Nanobody mutations against a TrmB family transcriptional regulator

Target, a TrmB family transcriptional regulator from Morganellaceae: MLKQTDMTEEAKIVLEVVPHSWWATIDEISRYTELAKSRCQLILTQLAMAGFIKENIEENTFQNI

Starting nanobody, numbered sequentially along the chain: QVQLVESGGGLVQAGGSLRLSCAASGSNLIIFAMGWYRQAPGKQREVVATSWLGGVTTYADSVKGRFTISRDNDKNTVDLQMNNLKPEDTADYYCRAFGEYGDDSFEDYWGQGTQVTVSS

Structure prediction before any mutation:
């Protein structure tokens, strides 16, 4: 469960690296954060479901608002 | 495996209301974050509302104050009450169940959708 006030430290790190002007892949976020790809996928999906970031579901890419 | 089936879509006049329901089989919905999404023709699918574990809900700005997501644990359903509908709410509506298991394990399920058409 993610709220802005309850966000984990890892979620804050992931959110900070999601780009505002292009669509990032899991591989890119994993490289920037040094988190495992599956961990990035989990966090990014939760951030997107909470509305903090945009998700391209078919491409599995993410962009900051 | 989890199956999600949406129902309640249809044709409604602007200003009207509809209630969508997402029924799950194969697992208890209580263990999932549950989302309602929509996709208008030619547009990307977007989150409309999410019900989180522990009762927290979040909404897209475009539907705040008009839509309400709720769970019914007895029926194993997640509903979307849509009030004051507008033509721009016309879309296919999809239910999503996202379950986190441990630090890096998850399950992600989608329903097949239900069509909502709002006429002016």
């Amino acid at each position: 469960m993610l709220k802005q006030t309850d966000m984990t430290e890892e979620a804050k790190i992931v959110l900070e690296v999601v780009p505002h002007s292009w669509w990032a892949t899991i591989d890119e976020i994993s490289r920037y954060t040094e988190l495992a790809k599956s961990r990035c996928q989990l966090i990014l999906t939760q951030l997107a479901m909470a509305g903090f970031i945009k998700e391209n579901i078919e491409e599995n890419t993410f962009q900051n608002i | 495996q989890v199956q999600l089936v949406e129902s309640g879509g249809g044709l409604v006049q602007a200003g009207g209301s509809l209630r969508l329901s997402c029924a799950a089989s194969g697992s208890n919905l209580i263990i999932f974050a549950m989302g309602w999404y929509r996709q208008a023709p030619g547009k990307q699918r977007e989150v409309v509302a999410t019900s989180w574990l522990g009762g927290v809900t979040t909404y897209a700005d475009s539907v705040k104050g008009r839509f309400t997501i709720s769970r019914d644990n007895d029926k194993n359903t997640v509903d979307l009450q849509m009030n004051n509908l507008k033509p721009e709410d016309t879309a296919d509506y999809y239910c999503r169940a996202f379950g986190e298991y441990g630090d890096d394990s998850f399950e992600d399920y989608w329903g097949q959708g239900t069509q909502v058409t709002v006429s002016s």

All structures and binding outcomes here were predicted from modeled complexes rather than measured.

1. For binding to the target, F98W with E100L was predicted to be detrimental. In the starting design, the first reference, CDR3 Phe98 lay against target Leu42, Thr45, Gln46 and Met49. Binder Glu100 touched target Leu42, formed a salt bridge with Arg39 and hydrogen-bonded to Gln46. The candidate could not be placed reliably. Leucine can make neither polar interaction, and tryptophan may have been too bulky.

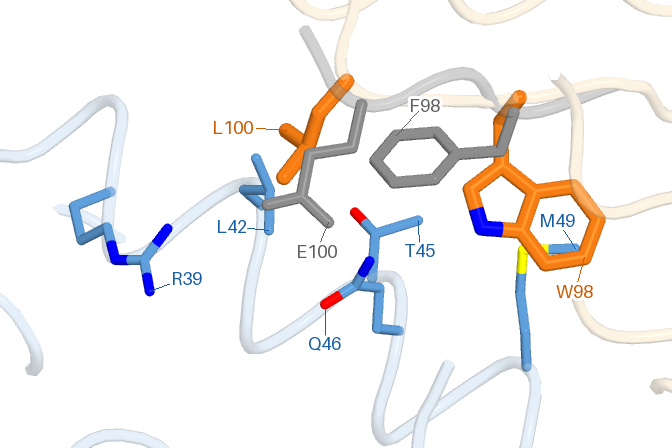
E100L and F98W overlaid on the reference pose, with old side chains gray, new ones orange, and target Arg39, Leu42, Thr45, Gln46 and Met49 blue. In every panel, a dashed line is a polar contact in that particular model; the description keeps to bonds found in a majority of the models.

2. The G54D, F98W candidate underperformed the reference in predicted binding. CDR2 Gly54 had only grazed target Met1, and the new complex was too uncertain to interpret. Two losses sharing Trp98 cast suspicion on its larger ring, although it was never tried alone.

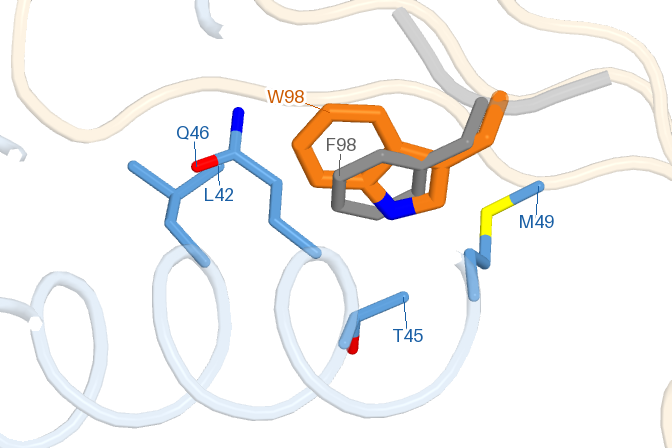
F98W beside target Leu42, Thr45, Gln46 and Met49.

3. With T50M and W52I installed in CDR2, the nanobody was predicted to be an inferior binder. Thr50 had touched target Met49 and hydrogen-bonded to its backbone, while Trp52 covered target Met1, Gln46, Met49 and Ala50. No dependable pose emerged. Losing either the hydroxyl or the broad aromatic face could have been responsible.

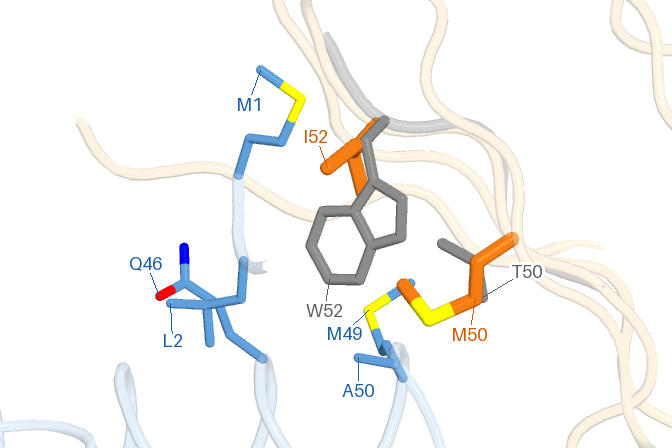
T50M and W52I overlaid on the reference pose, near target Met1, Leu2, Gln46, Met49 and Ala50.

4. Predicted binding after F106P and E107A was improved. CDR3 Pro106 kept the phenylalanine's contacts with target Gln41 and Leu42 and added Ser38. Binder position 107 made no lasting contact before or after, and Glu100 lost its hydrogen bond to target Gln46. Proline restricts the backbone and may have steadied the loop against this helix, though the alanine could also have contributed. This candidate became the reference.

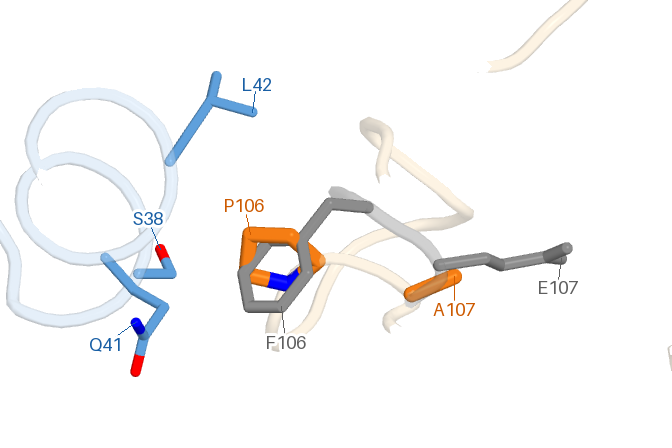
F106P and E107A with target Ser38, Gln41 and Leu42.

5. G99D with P106A was expected to be strongly detrimental to binding. CDR3 Gly99 had brushed target Leu42, and Pro106 had rested on target Ser38, Gln41 and Leu42. The model found no convincing arrangement. Glycine and proline both shape loops, so replacing them may have distorted CDR3, and aspartate also brought charge near a hydrophobic side chain.

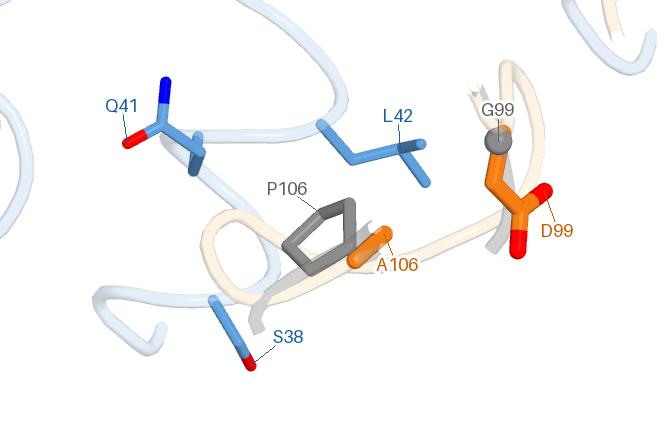
G99D and P106A overlaid on the reference pose, beside target Ser38, Gln41 and Leu42.

6. The L53S, S105M candidate outperformed the reference in modeled binding. In CDR3, Ser105 had scarcely reached target Ser38, whereas the longer, flexible Met105 lay against both Ser38 and Gln41. CDR2 position 53 had no steady contact in either form, and CDR1 Ala33 newly met target Met49. Methionine's reach was a plausible cause, but it was not isolated. Both mutations entered the reference.

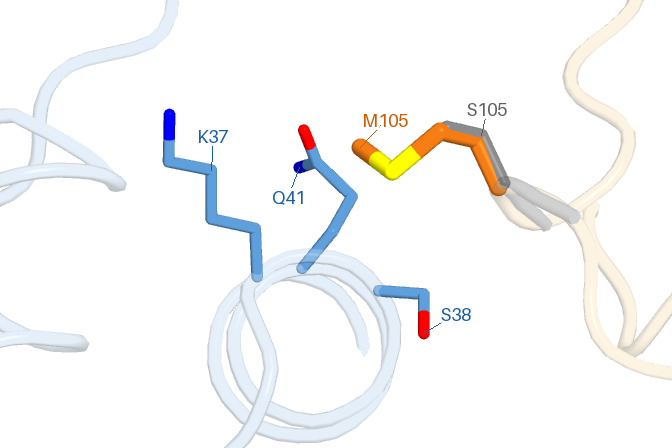
S105M near target Lys37, Ser38 and Gln41.

7. With G35M and D103S, the nanobody was predicted to be a far inferior binder. CDR1 Gly35 had been marginally in contact with target Met49, as had CDR3 Asp103 with target Ser38. The candidate's placement was unreliable. A long side chain at 35 might have crowded Met49, but such faint contacts left the size of the loss unexplained.

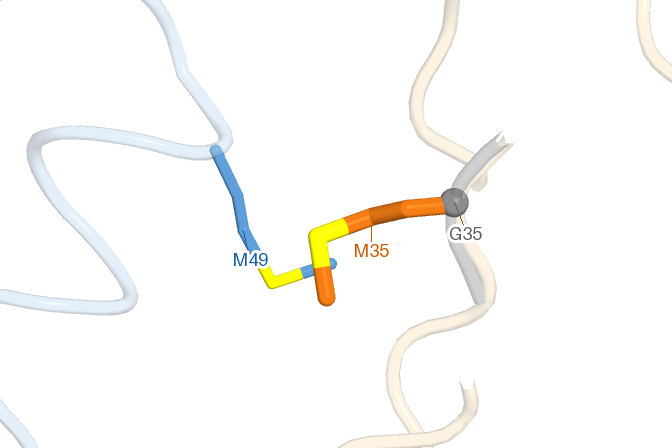
G35M overlaid on the reference pose, next to target Met49.

8. Modeled binding after W52F and G54R was greatly reduced. Binder Trp52 had spanned target Met1, Gln46, Met49 and Ala50, but the pose shifted and Phe52 met target Tyr32 instead. Binder position 54 had no persistent contact as glycine or arginine. The smaller ring may have held the original site less well, or arginine may have altered the loop.

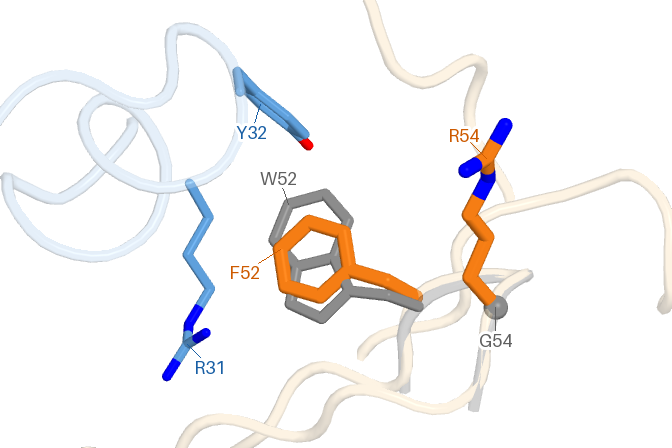
W52F and G54R near target Arg31 and Tyr32, with the old binder laid onto the new pose.

9. For binding, W52F with R96K was predicted to be highly detrimental. The pose moved here too, with binder Phe52 keeping target Gln46, Met49 and Ala50 but not Met1. CDR3 Arg96 had touched target Met49 and formed a salt bridge with Glu55, whereas Lys96 merely skimmed target Thr45 and Met49. Keeping the positive charge did not preserve the bridge, perhaps because it needed arginine's longer reach and forked tip.

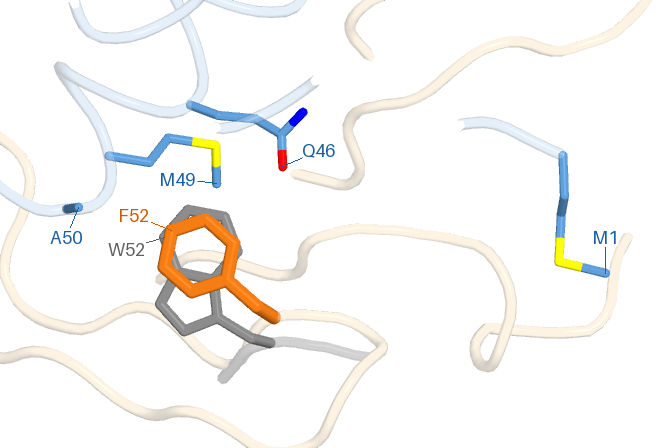
W52F with target Met1, Gln46, Met49 and Ala50.

10. The G54S, F98Y candidate roughly paralleled the reference in predicted binding. Binder Tyr98 retained the contacts with target Leu42, Thr45, Gln46 and Met49, and added hydrogen bonds to Thr45 and the Gln41 backbone. Binder Ser54, like glycine, made no stable contact. New hydrogen bonds need not bring a net gain, since a buried hydroxyl gives up its bonds to water. The reference was unchanged.

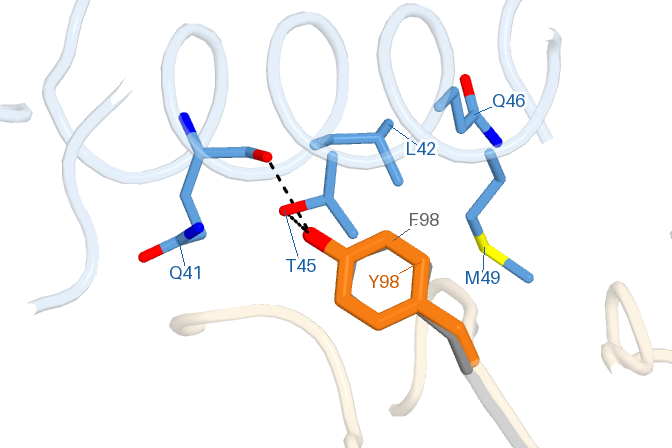
F98Y among target Gln41, Leu42, Thr45, Gln46 and Met49.

11. With L29F and T58W installed, the nanobody was expected to be a superior binder. CDR2 Thr58 had only lightly touched target Met49 and Ala50, while Trp58 settled against Ala50 and Gly51 at the helix end. Such small residues leave room for a flat ring to approach the backbone, which may explain the gain. CDR1 position 29 made no steady contact either way. Both mutations were carried forward.

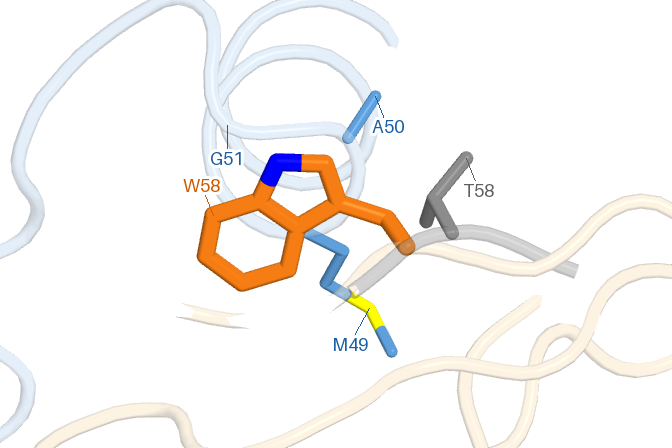
T58W beside target Met49, Ala50 and Gly51.

12. Predicted binding after F98V and D103G was sharply reduced. Binder Val98 kept target Thr45 and Met49 but lost Leu42 and Gln46, and Gly103 gave up aspartate's faint contact with target Ser38. Binder Met105 left target Ser38 and Gln41, while Pro106 exchanged Gln41 for Ser38. Valine was probably too small to span the helix face, and glycine may have loosened CDR3.

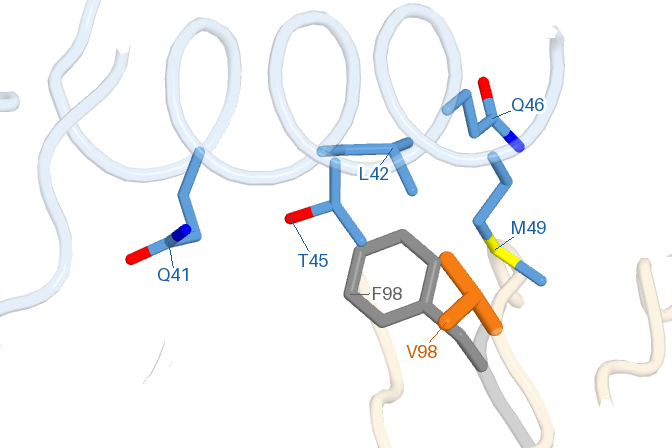
F98V with target Gln41, Leu42, Thr45, Gln46 and Met49.

13. W58T with M105S, restoring two starting residues, was predicted to be detrimental to binding. Binder Thr58 only brushed target Met49 and Ala50, where tryptophan had covered Ala50 and Gly51, and Ser105 lost methionine's hold on target Ser38 and Gln41. Binder Tyr37, Val47 and Arg96 gained contact with target Met49, apparently without compensating. Since Phe29 and Ser53 remained, the loss supported a real contribution from Trp58, Met105 or both.

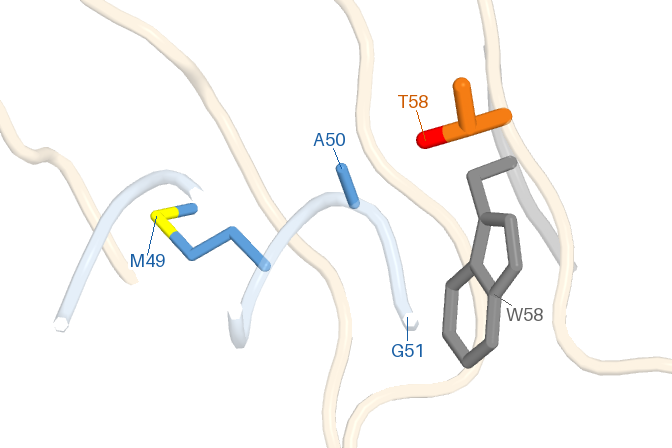
W58T near target Met49, Ala50 and Gly51.

14. The R96D, P106E candidate fell far below the reference in computed binding. Binder Arg96 had paired with target Glu55, and Pro106 had lain against target Gln41 and Leu42. No trustworthy complex was obtained. Aspartate would be expected to repel Glu55, while glutamate would remove proline's constraint and put charge beside Leu42.

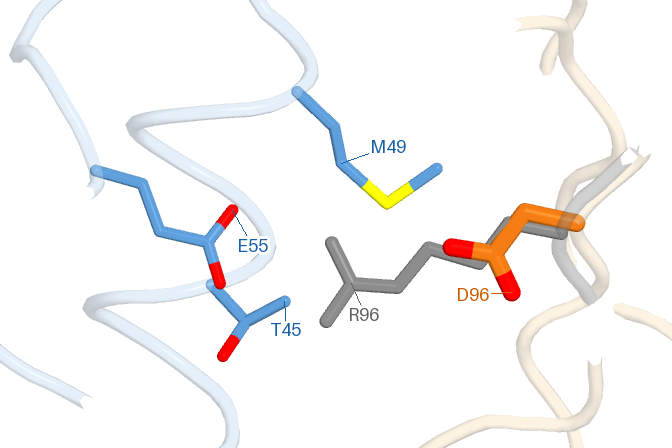
R96D overlaid on the reference pose, near target Thr45, Met49 and Glu55.

15. With E100A and D104S, the nanobody was predicted to be a much poorer binder. By then, CDR3 Glu100 rested only on target Leu42, and Asp104 just reached target Ser38. The candidate's position was left uncertain. These modest contacts did not explain so large a loss, though the acidic residues may have complemented nearby target Arg39 or supported the loop's shape.

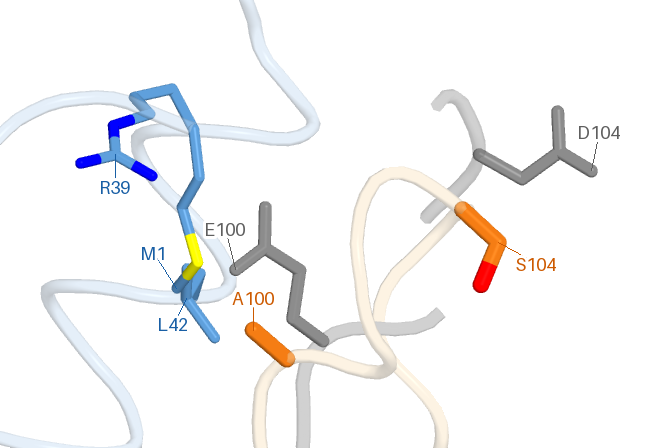
E100A and D104S overlaid on the reference pose, with target Met1, Arg39 and Leu42.

16. Expected binding after R96I and M105S was greatly reduced, and no reliable pose was found. Isoleucine could not reproduce binder Arg96's salt bridge with target Glu55, and serine was probably too short to replace Met105 against target Ser38 and Gln41. The loss exceeded that of candidate 13, which also carried M105S, suggesting that Arg96 mattered.

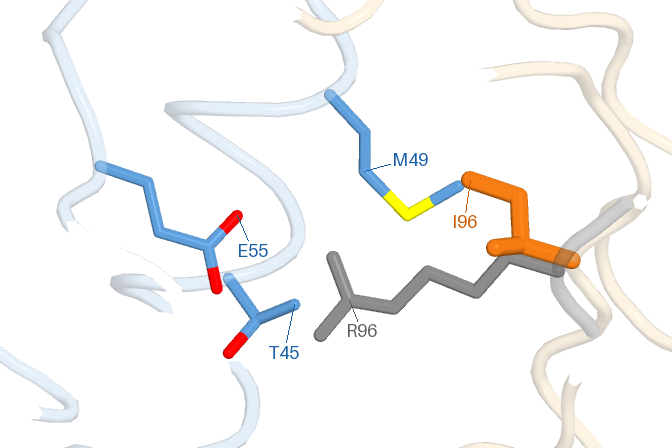
R96I overlaid on the reference pose, beside target Thr45, Met49 and Glu55.

Candidate 11 was the best overall, carrying L29F, L53S, T58W, S105M, F106P and E107A. Its predicted binding was far better than the starting design's, and its interface was modeled with confidence.

Final sequence: QVQLVESGGGLVQAGGSLRLSCAASGSNFIIFAMGWYRQAPGKQREVVATSWSGGVTWYADSVKGRFTISRDNDKNTVDLQMNNLKPEDTADYYCRAFGEYGDDMPADYWGQGTQVTVSS

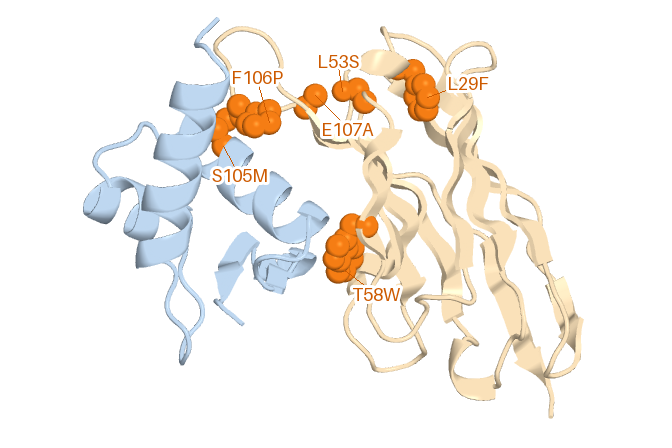
The final complex, with the target pale blue, the binder pale orange and side chains that differ from the start as orange spheres.

The predictions favored broad coverage of the target helix from Ser38 to Ala50. At its center, they preferred phenylalanine at binder position 98, with tyrosine apparently tolerated. Around target Met49, they favored small Ala33 and Gly35, Thr50's backbone hydrogen bond and Trp52's large ring. Trp58 extended coverage to target Gly51, while long Met105 and rigid Pro106 covered Ser38, Gln41 and Leu42. Binder Arg96 supplied the salt bridge to target Glu55, and framework Tyr37, Arg45 and Trp110 surrounded target Ile57.

Because mutations came in pairs, individual preferences remained inferences. The predictions argued against replacing binder Arg96, even with lysine, shrinking Trp52, putting tryptophan or valine at 98, adding side chains at Gly35 or Gly99, and removing the acidic CDR3 residues at 100, 103 and 104.